The target is an AraC family transcriptional regulator from Bacillota.

Target sequence: MSFYHILEYIDSHSSEPLEVQELARLCHMSYSHFAKLFRENYGRSCKEYIKYIRLNKAQDLLVNSDLDIDYIAQETGFYDSSHFIRQYKSWRGITPKQERKFIVS

Starting nanobody, numbered sequentially along the chain: QVQLVEYGGGSVQAGGYLRLSCVASGSVSSIYETGWYRQAPGKERELVASIRSSGRIRYADSVKGRFTISRDNAKNTVYLQMNSLKPEDTAVYYCAAWVKDPFGDQYWGQGTQVTVSS

Folding the sequences together gives this model.
Amino acid sequence: MSFYHILEYIDSHSSEPLEVQELARLCHMSYSHFAKLFRENYGRSCKEYIKYIRLNKAQDLLVNSDLDIDYIAQETGFYDSSHFIRQYKSWRGITPKQERKFIVS
Amino acid sequence: QVQLVEYGGGSVQAGGYLRLSCVASGSVSSIYETGWYRQAPGKERELVASIRSSGRIRYADSVKGRFTISRDNAKNTVYLQMNSLKPEDTAVYYCAAWVKDPFGDQYWGQGTQVTVSS
Repeated sequence: MSFYHILEYIDSHSSEPLEVQELARLCHMSYSHFAKLFRENYGRSCKEYIKYIRLNKAQDLLVNSDLDIDYIAQETGFYDSSHFIRQYKSWRGITPKQERKFIVS
Repeated sequence: QVQLVEYGGGSVQAGGYLRLSCVASGSVSSIYETGWYRQAPGKERELVASIRSSGRIRYADSVKGRFTISRDNAKNTVYLQMNSLKPEDTAVYYCAAWVKDPFGDQYWGQGTQVTVSS
């Protein structure tokens, strides 16, 4: 797989376990080379990209459904609900529960 | 890269009013949401009001009917008009913006103090 298709691959597989070492292998690169090239092209780590893709998909589910917070964390690839809530709040400044409360206008 | 600068904080008596301004500079065309958040001593930061590039507006229940968020795109400025202020509105108010990019980047102002005396 070409390195320049890696973001599309990550987006399509974000709900599954994603190891940066495996992504590097898919691109026919060492971990070190992949990590360097990713940072050179995008200014941030691949792990950060995976996190924010998951958070964006979780926000879509929060806005468009009544799904349980624990279920959303699982469906978007987060380790557990506590981790999801902390990461979401760090990103959005409010918890997933608060985000959902403010969507209805 | 977005920079946010807040103006308009201060001290007022209960029942008074203040207008906060958030001026954005840099890559402002990439902003899709701007909001006002507040944090009182010993409390968690909370959303006060936000406005999306689509025009969608949200308010916390505690400020509905008293606060109004608005945007002036020509000046790259988002305002918070705060009327009928109460002592419980006392907090540091922060402007925040979210941009369209692959990393969900967010930018925050330094905060401005609002103090409401009874």

All structures and binding outcomes described here were predicted by a model, and none was measured.

The first variant combined Y32F and E33W in CDR1 with G104I in CDR3, and predicted affinity fell sharply. In the starting design, binder E33 formed a salt bridge with target R92, and the backbone of binder G104 hydrogen bonded to target W91. Tryptophan cannot keep that charge pair, but the model found no reliable pose, so the damage could not be traced to one replacement.

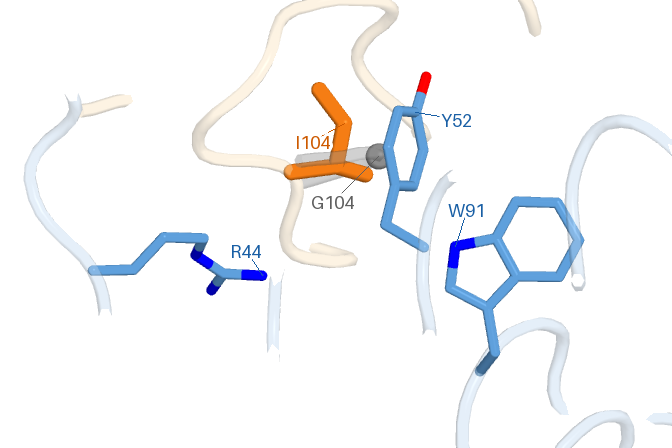
G104I near target R44, Y52 and W91, with the old side chain in gray, the new one in orange and target residues in blue. The close-ups each come from a single predicted structure, whose polar contacts are dashed; the text follows the consensus of the predictions, so the two can differ.

R58K, in CDR2, was predicted to be neutral. Like arginine, lysine paired with target E99, lay against target F102 and sat near the like charge of target R92. The starting design remained the incumbent.

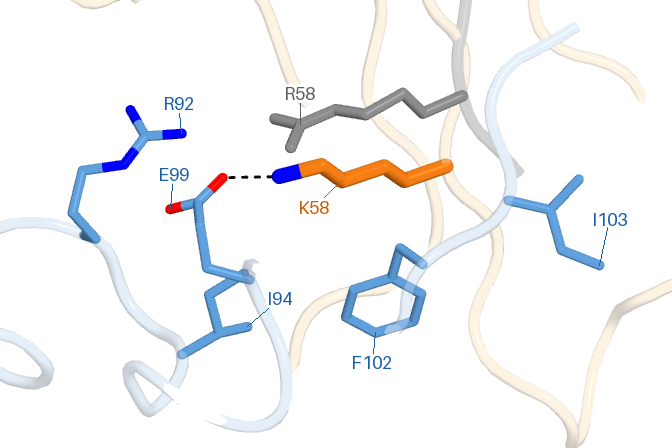
R58K with target R92, E99 and F102.

With G104F, the modelled interface improved. Glycine had offered only its backbone hydrogen bond to target W91. Phenylalanine kept that bond and added a ring against target Y52, I53, N56 and W91, while neighbouring binder F103 gained contact with target Y52. The ring probably covered a largely hydrophobic patch that glycine had left bare. This became the incumbent.

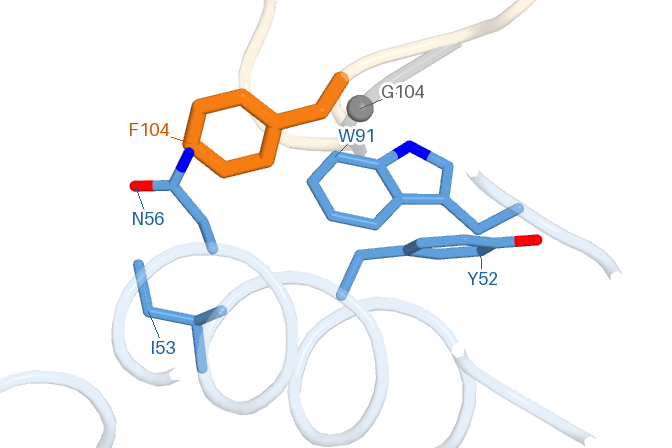
G104F among target Y52, I53, N56 and W91.

Next door, F103P ranked far lower. The phenylalanine had spanned target Y42, R44, E48, Y49 and Y52, whereas proline reached only Y49. Binder P102 also lost target Y49, and binder F104 lost both its packing and its hydrogen bond with target W91. New contacts from binder Y59 and D61 to target I103 did not compensate. Proline likely both removed an anchor and distorted the loop.

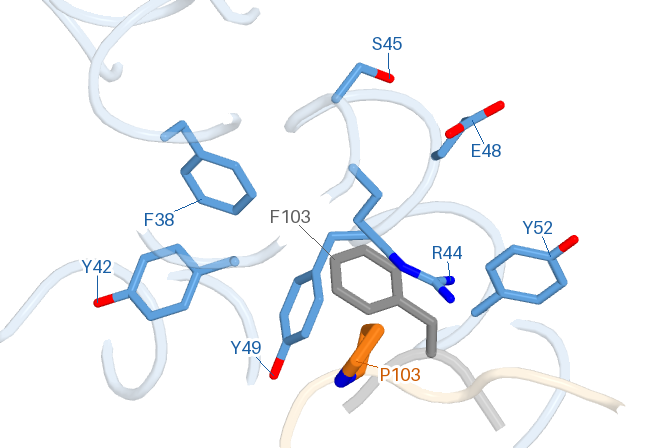
F103P with target Y42, R44, E48, Y49 and Y52.

P102L made the nanobody more likely to bind, by the model, and was carried forward. Proline at this CDR3 position had touched only target Y49, while leucine also reached target L7 and Y42. Its longer, branched side chain appeared to suit this cluster of aliphatic and aromatic groups.

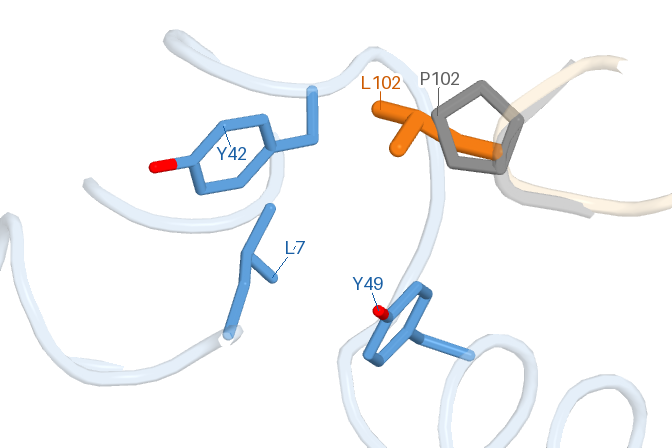
P102L beside target L7, Y42 and Y49.

Q106T, near the end of CDR3, was predicted to be deleterious and was not kept. Glutamine had hydrogen bonded to the backbone of target S90, and the shorter threonine bonded to the backbone of target W91 instead. That exchange did not obviously explain the decline.

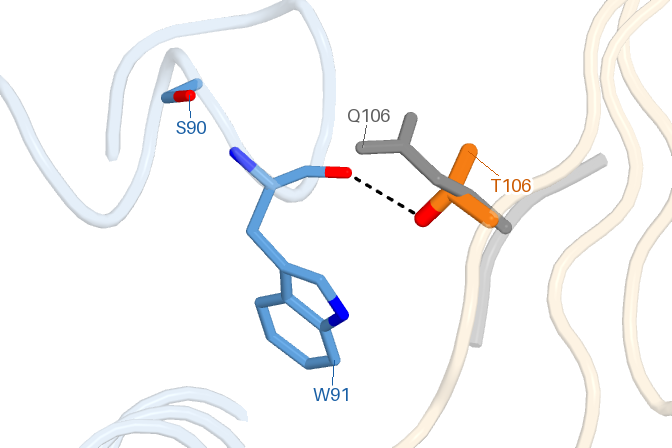
Q106T with target S90 and W91.

When R58P, L102M and F103L were introduced together, the modelled interface deteriorated badly. Proline gave up the salt bridge to target E99. Methionine retained target L7 but lost Y42, and leucine at 103 no longer reached target E48 or Y52. Binder F104 also stopped packing against target W91. New backbone hydrogen bonds to target Y49 and R44 apparently could not offset these combined losses.

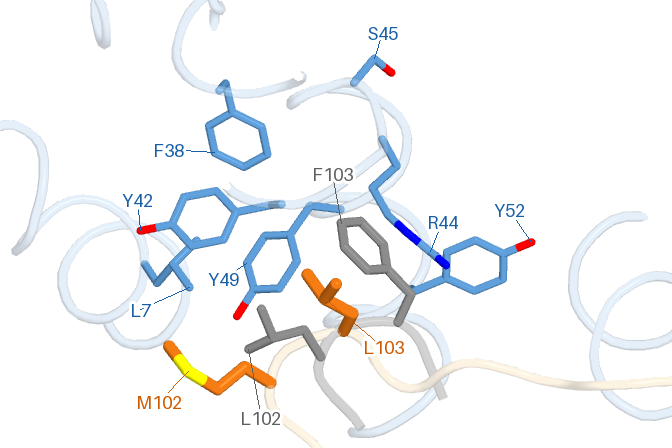
F103L and L102M with target L7, Y42, R44, Y49 and Y52.

The combination of V28T in CDR1 with W98F and V99L in CDR3 ranked higher and became the incumbent. Positions 28 and 99 had no lasting contact with the target before or after. Phenylalanine at 98 stayed against target R92 but gave up tryptophan's packing and hydrogen bond with target W91, while framework W108 gained contact with target G93. The loop may have settled differently, but the contacts did not explain the gain or single out a replacement.

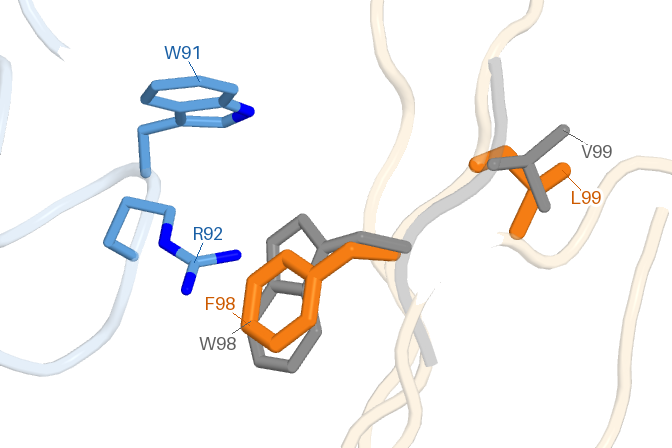
W98F and V99L with target W91 and R92.

K100R, also in CDR3, left predicted affinity essentially unchanged and was not adopted. Lysine had only grazed target N56, and arginine found no stable partner, as might be expected for a conservative exchange at the edge of the interface.

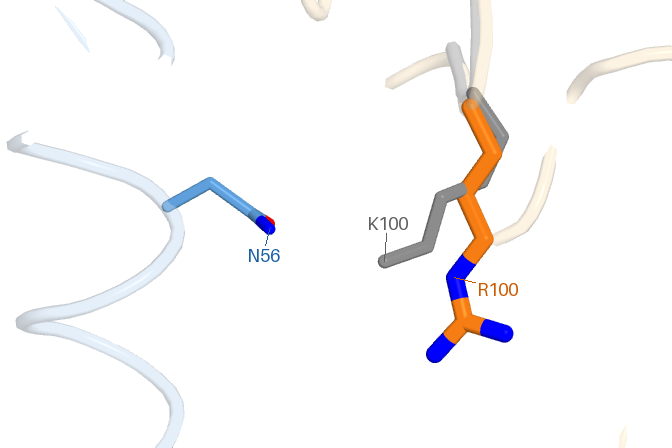
K100R and target N56.

Pairing K100P with F103R made binding much less likely, by the model, and no dependable pose emerged. Arginine would put a positive charge where a ring had lain among target tyrosines and R44, and proline could have constrained the loop. Either might have been responsible.

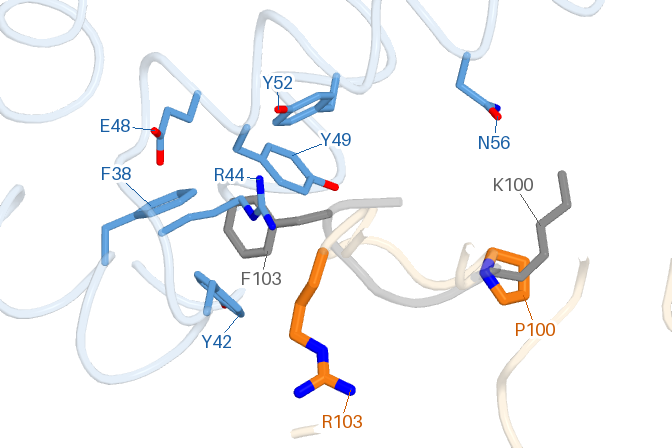
F103R and K100P with target Y42, R44, Y49 and N56.

Y59L in CDR2, together with L102V and F104G, lowered predicted affinity. Binder position 59 was marginal to the interface with either residue. Valine kept target Y49 but fell short of L7 and Y42, and glycine retained only the backbone hydrogen bond to target W91. The variant thus surrendered the hydrophobic contacts added earlier at 102 and 104, the likeliest reason for its decline.

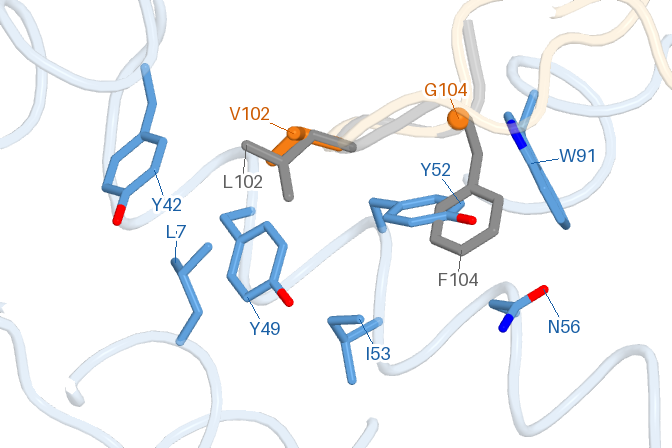
F104G and L102V with target L7, Y42, Y49, Y52 and W91.

R58K and Q106T were then tried together, and the modelled interface improved, making this the incumbent. Lysine now left target E99 and the like-charged R92, lying against target F102 and I103 and hydrogen bonding to the backbone of I103 and S105. Threonine lost the bond to target S90 but stayed against W91. Elsewhere, binder R45 gained a backbone hydrogen bond with target Q98 and binder S50 met target F102, although binder E44 lost its salt bridge to target K89 and binder E33 approached the like-charged target E99. Singly, in earlier backgrounds, these replacements had been neutral and deleterious respectively, so the predicted benefit seemed to depend on context, perhaps through a shift in pose.

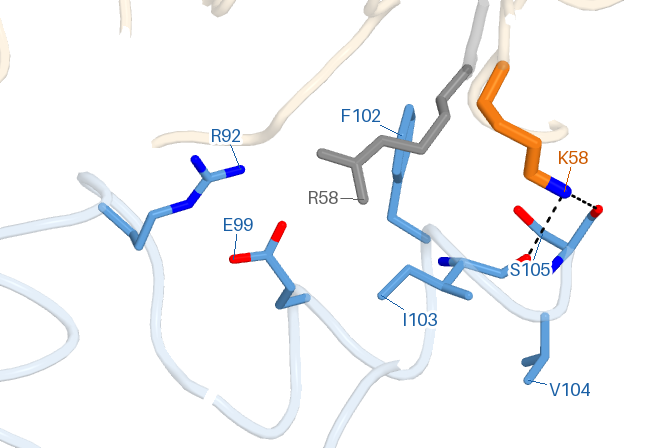
R58K with target R92, E99, F102, I103 and S105.

T106S ranked about level with the incumbent, which was retained. Losing the methyl group traded packing against target W91 for a hydrogen bond to its backbone, and binder W108 picked up target R92. Either small hydroxyl side chain seemed adequate in this background.

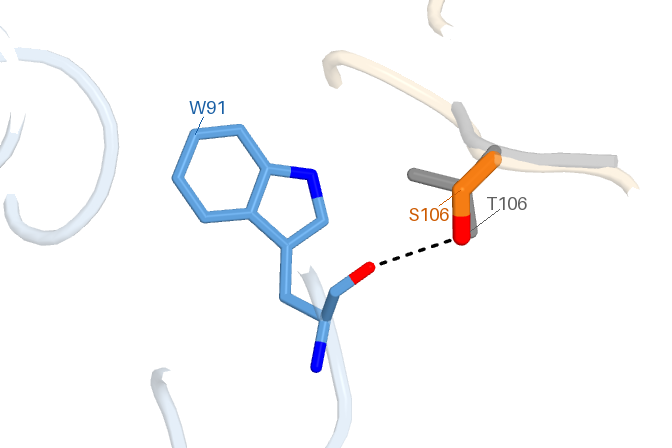
T106S beside target W91.

Y59F, F98Y and D105E together were predicted to be strongly deleterious. Position 59 remained peripheral, tyrosine at 98 added a hydrogen bond to the backbone of target R92, and glutamate preserved the CDR3 salt bridge with target R44. The contacts offered no explanation for so large a drop.

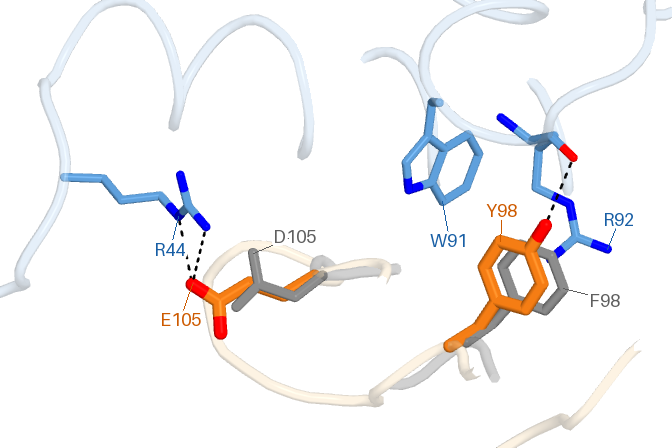
F98Y and D105E with target R44, W91 and R92.

Predicted affinity fell steeply with L102F, F103I and F104I. The new ring at 102 lost target L7 and Y42, lying against Y49 and Y52 instead. Isoleucine at 103 touched only target R44, and isoleucine at 104 lost target I53, N56 and the hydrogen bond to W91, though it gained K51. The salt bridge from binder D105 to target R44 also disappeared. All three positions were still hydrophobic, which suggested that shape and order mattered as well.

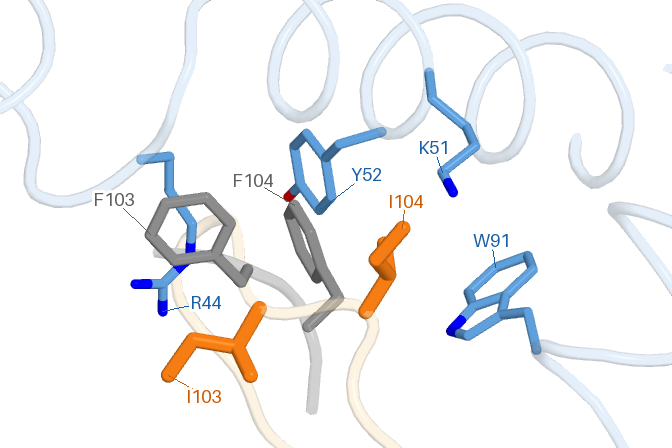
F104I and F103I with target R44, K51, Y52 and W91, the old binder laid onto the new pose.

A variant carrying F98Y, F104L and D105L ranked far lower, and the model could not place it with confidence. It removed both the ring that had rested on target Y52, I53, N56 and W91 and the charge that had paired with target R44. Both losses were plausible causes, but neither could be separated from the tyrosine at 98.

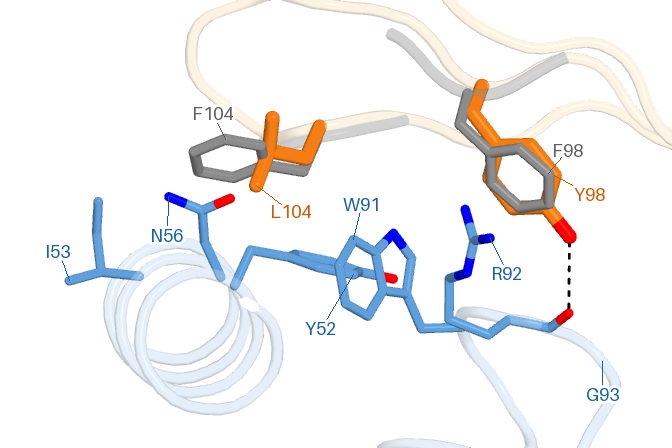
F104L and F98Y with target Y52, I53, N56, W91 and R92.

The best design carried V28T, R58K, W98F, V99L, P102L, G104F and Q106T. It ranked far higher than the starting nanobody, with a confidently predicted interface.

Final sequence: QVQLVEYGGGSVQAGGYLRLSCVASGSTSSIYETGWYRQAPGKERELVASIRSSGRIKYADSVKGRFTISRDNAKNTVYLQMNSLKPEDTAVYYCAAFLKDLFFDTYWGQGTQVTVSS

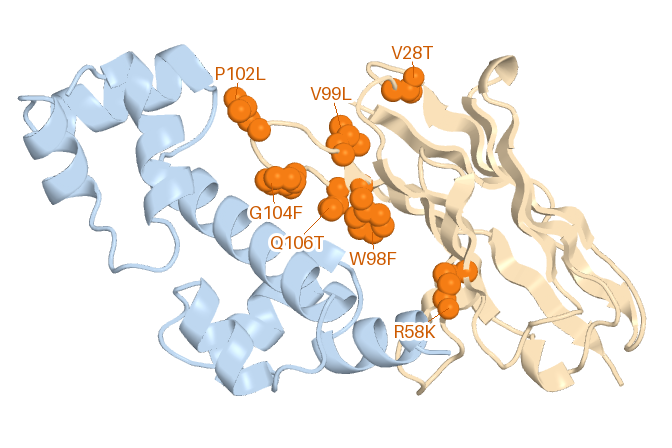
The final complex, with the target in pale blue, the binder in pale orange and side chains that differ from the start as orange spheres.

For this target, the predictions favored a hydrophobic CDR3 tip fitted against tyrosine-rich helices: leucine at 102 for target L7, Y42 and Y49, phenylalanine at 103 across target Y42, R44, E48, Y49 and Y52, and phenylalanine at 104 against target Y52, I53, N56 and W91. Two acidic binder residues accompanied it, D105 pairing with target R44 and E33 with target R92, though neither was tested alone. A second contact area set binder L47, S50, K58 and A60 against target F102, with lysine at 58 also bonding to the backbone of the target's C-terminal end. Binder position 100 tolerated lysine or arginine, and 106 took threonine or serine in the final background.

The predictions argued against proline at binder position 103 and against returning to proline at 102 or glycine at 104. Aliphatic replacements for either ring, arginine at 103, tyrosine at 98 and changes to E33 or D105 also looked best avoided, though that evidence came only from combined replacements.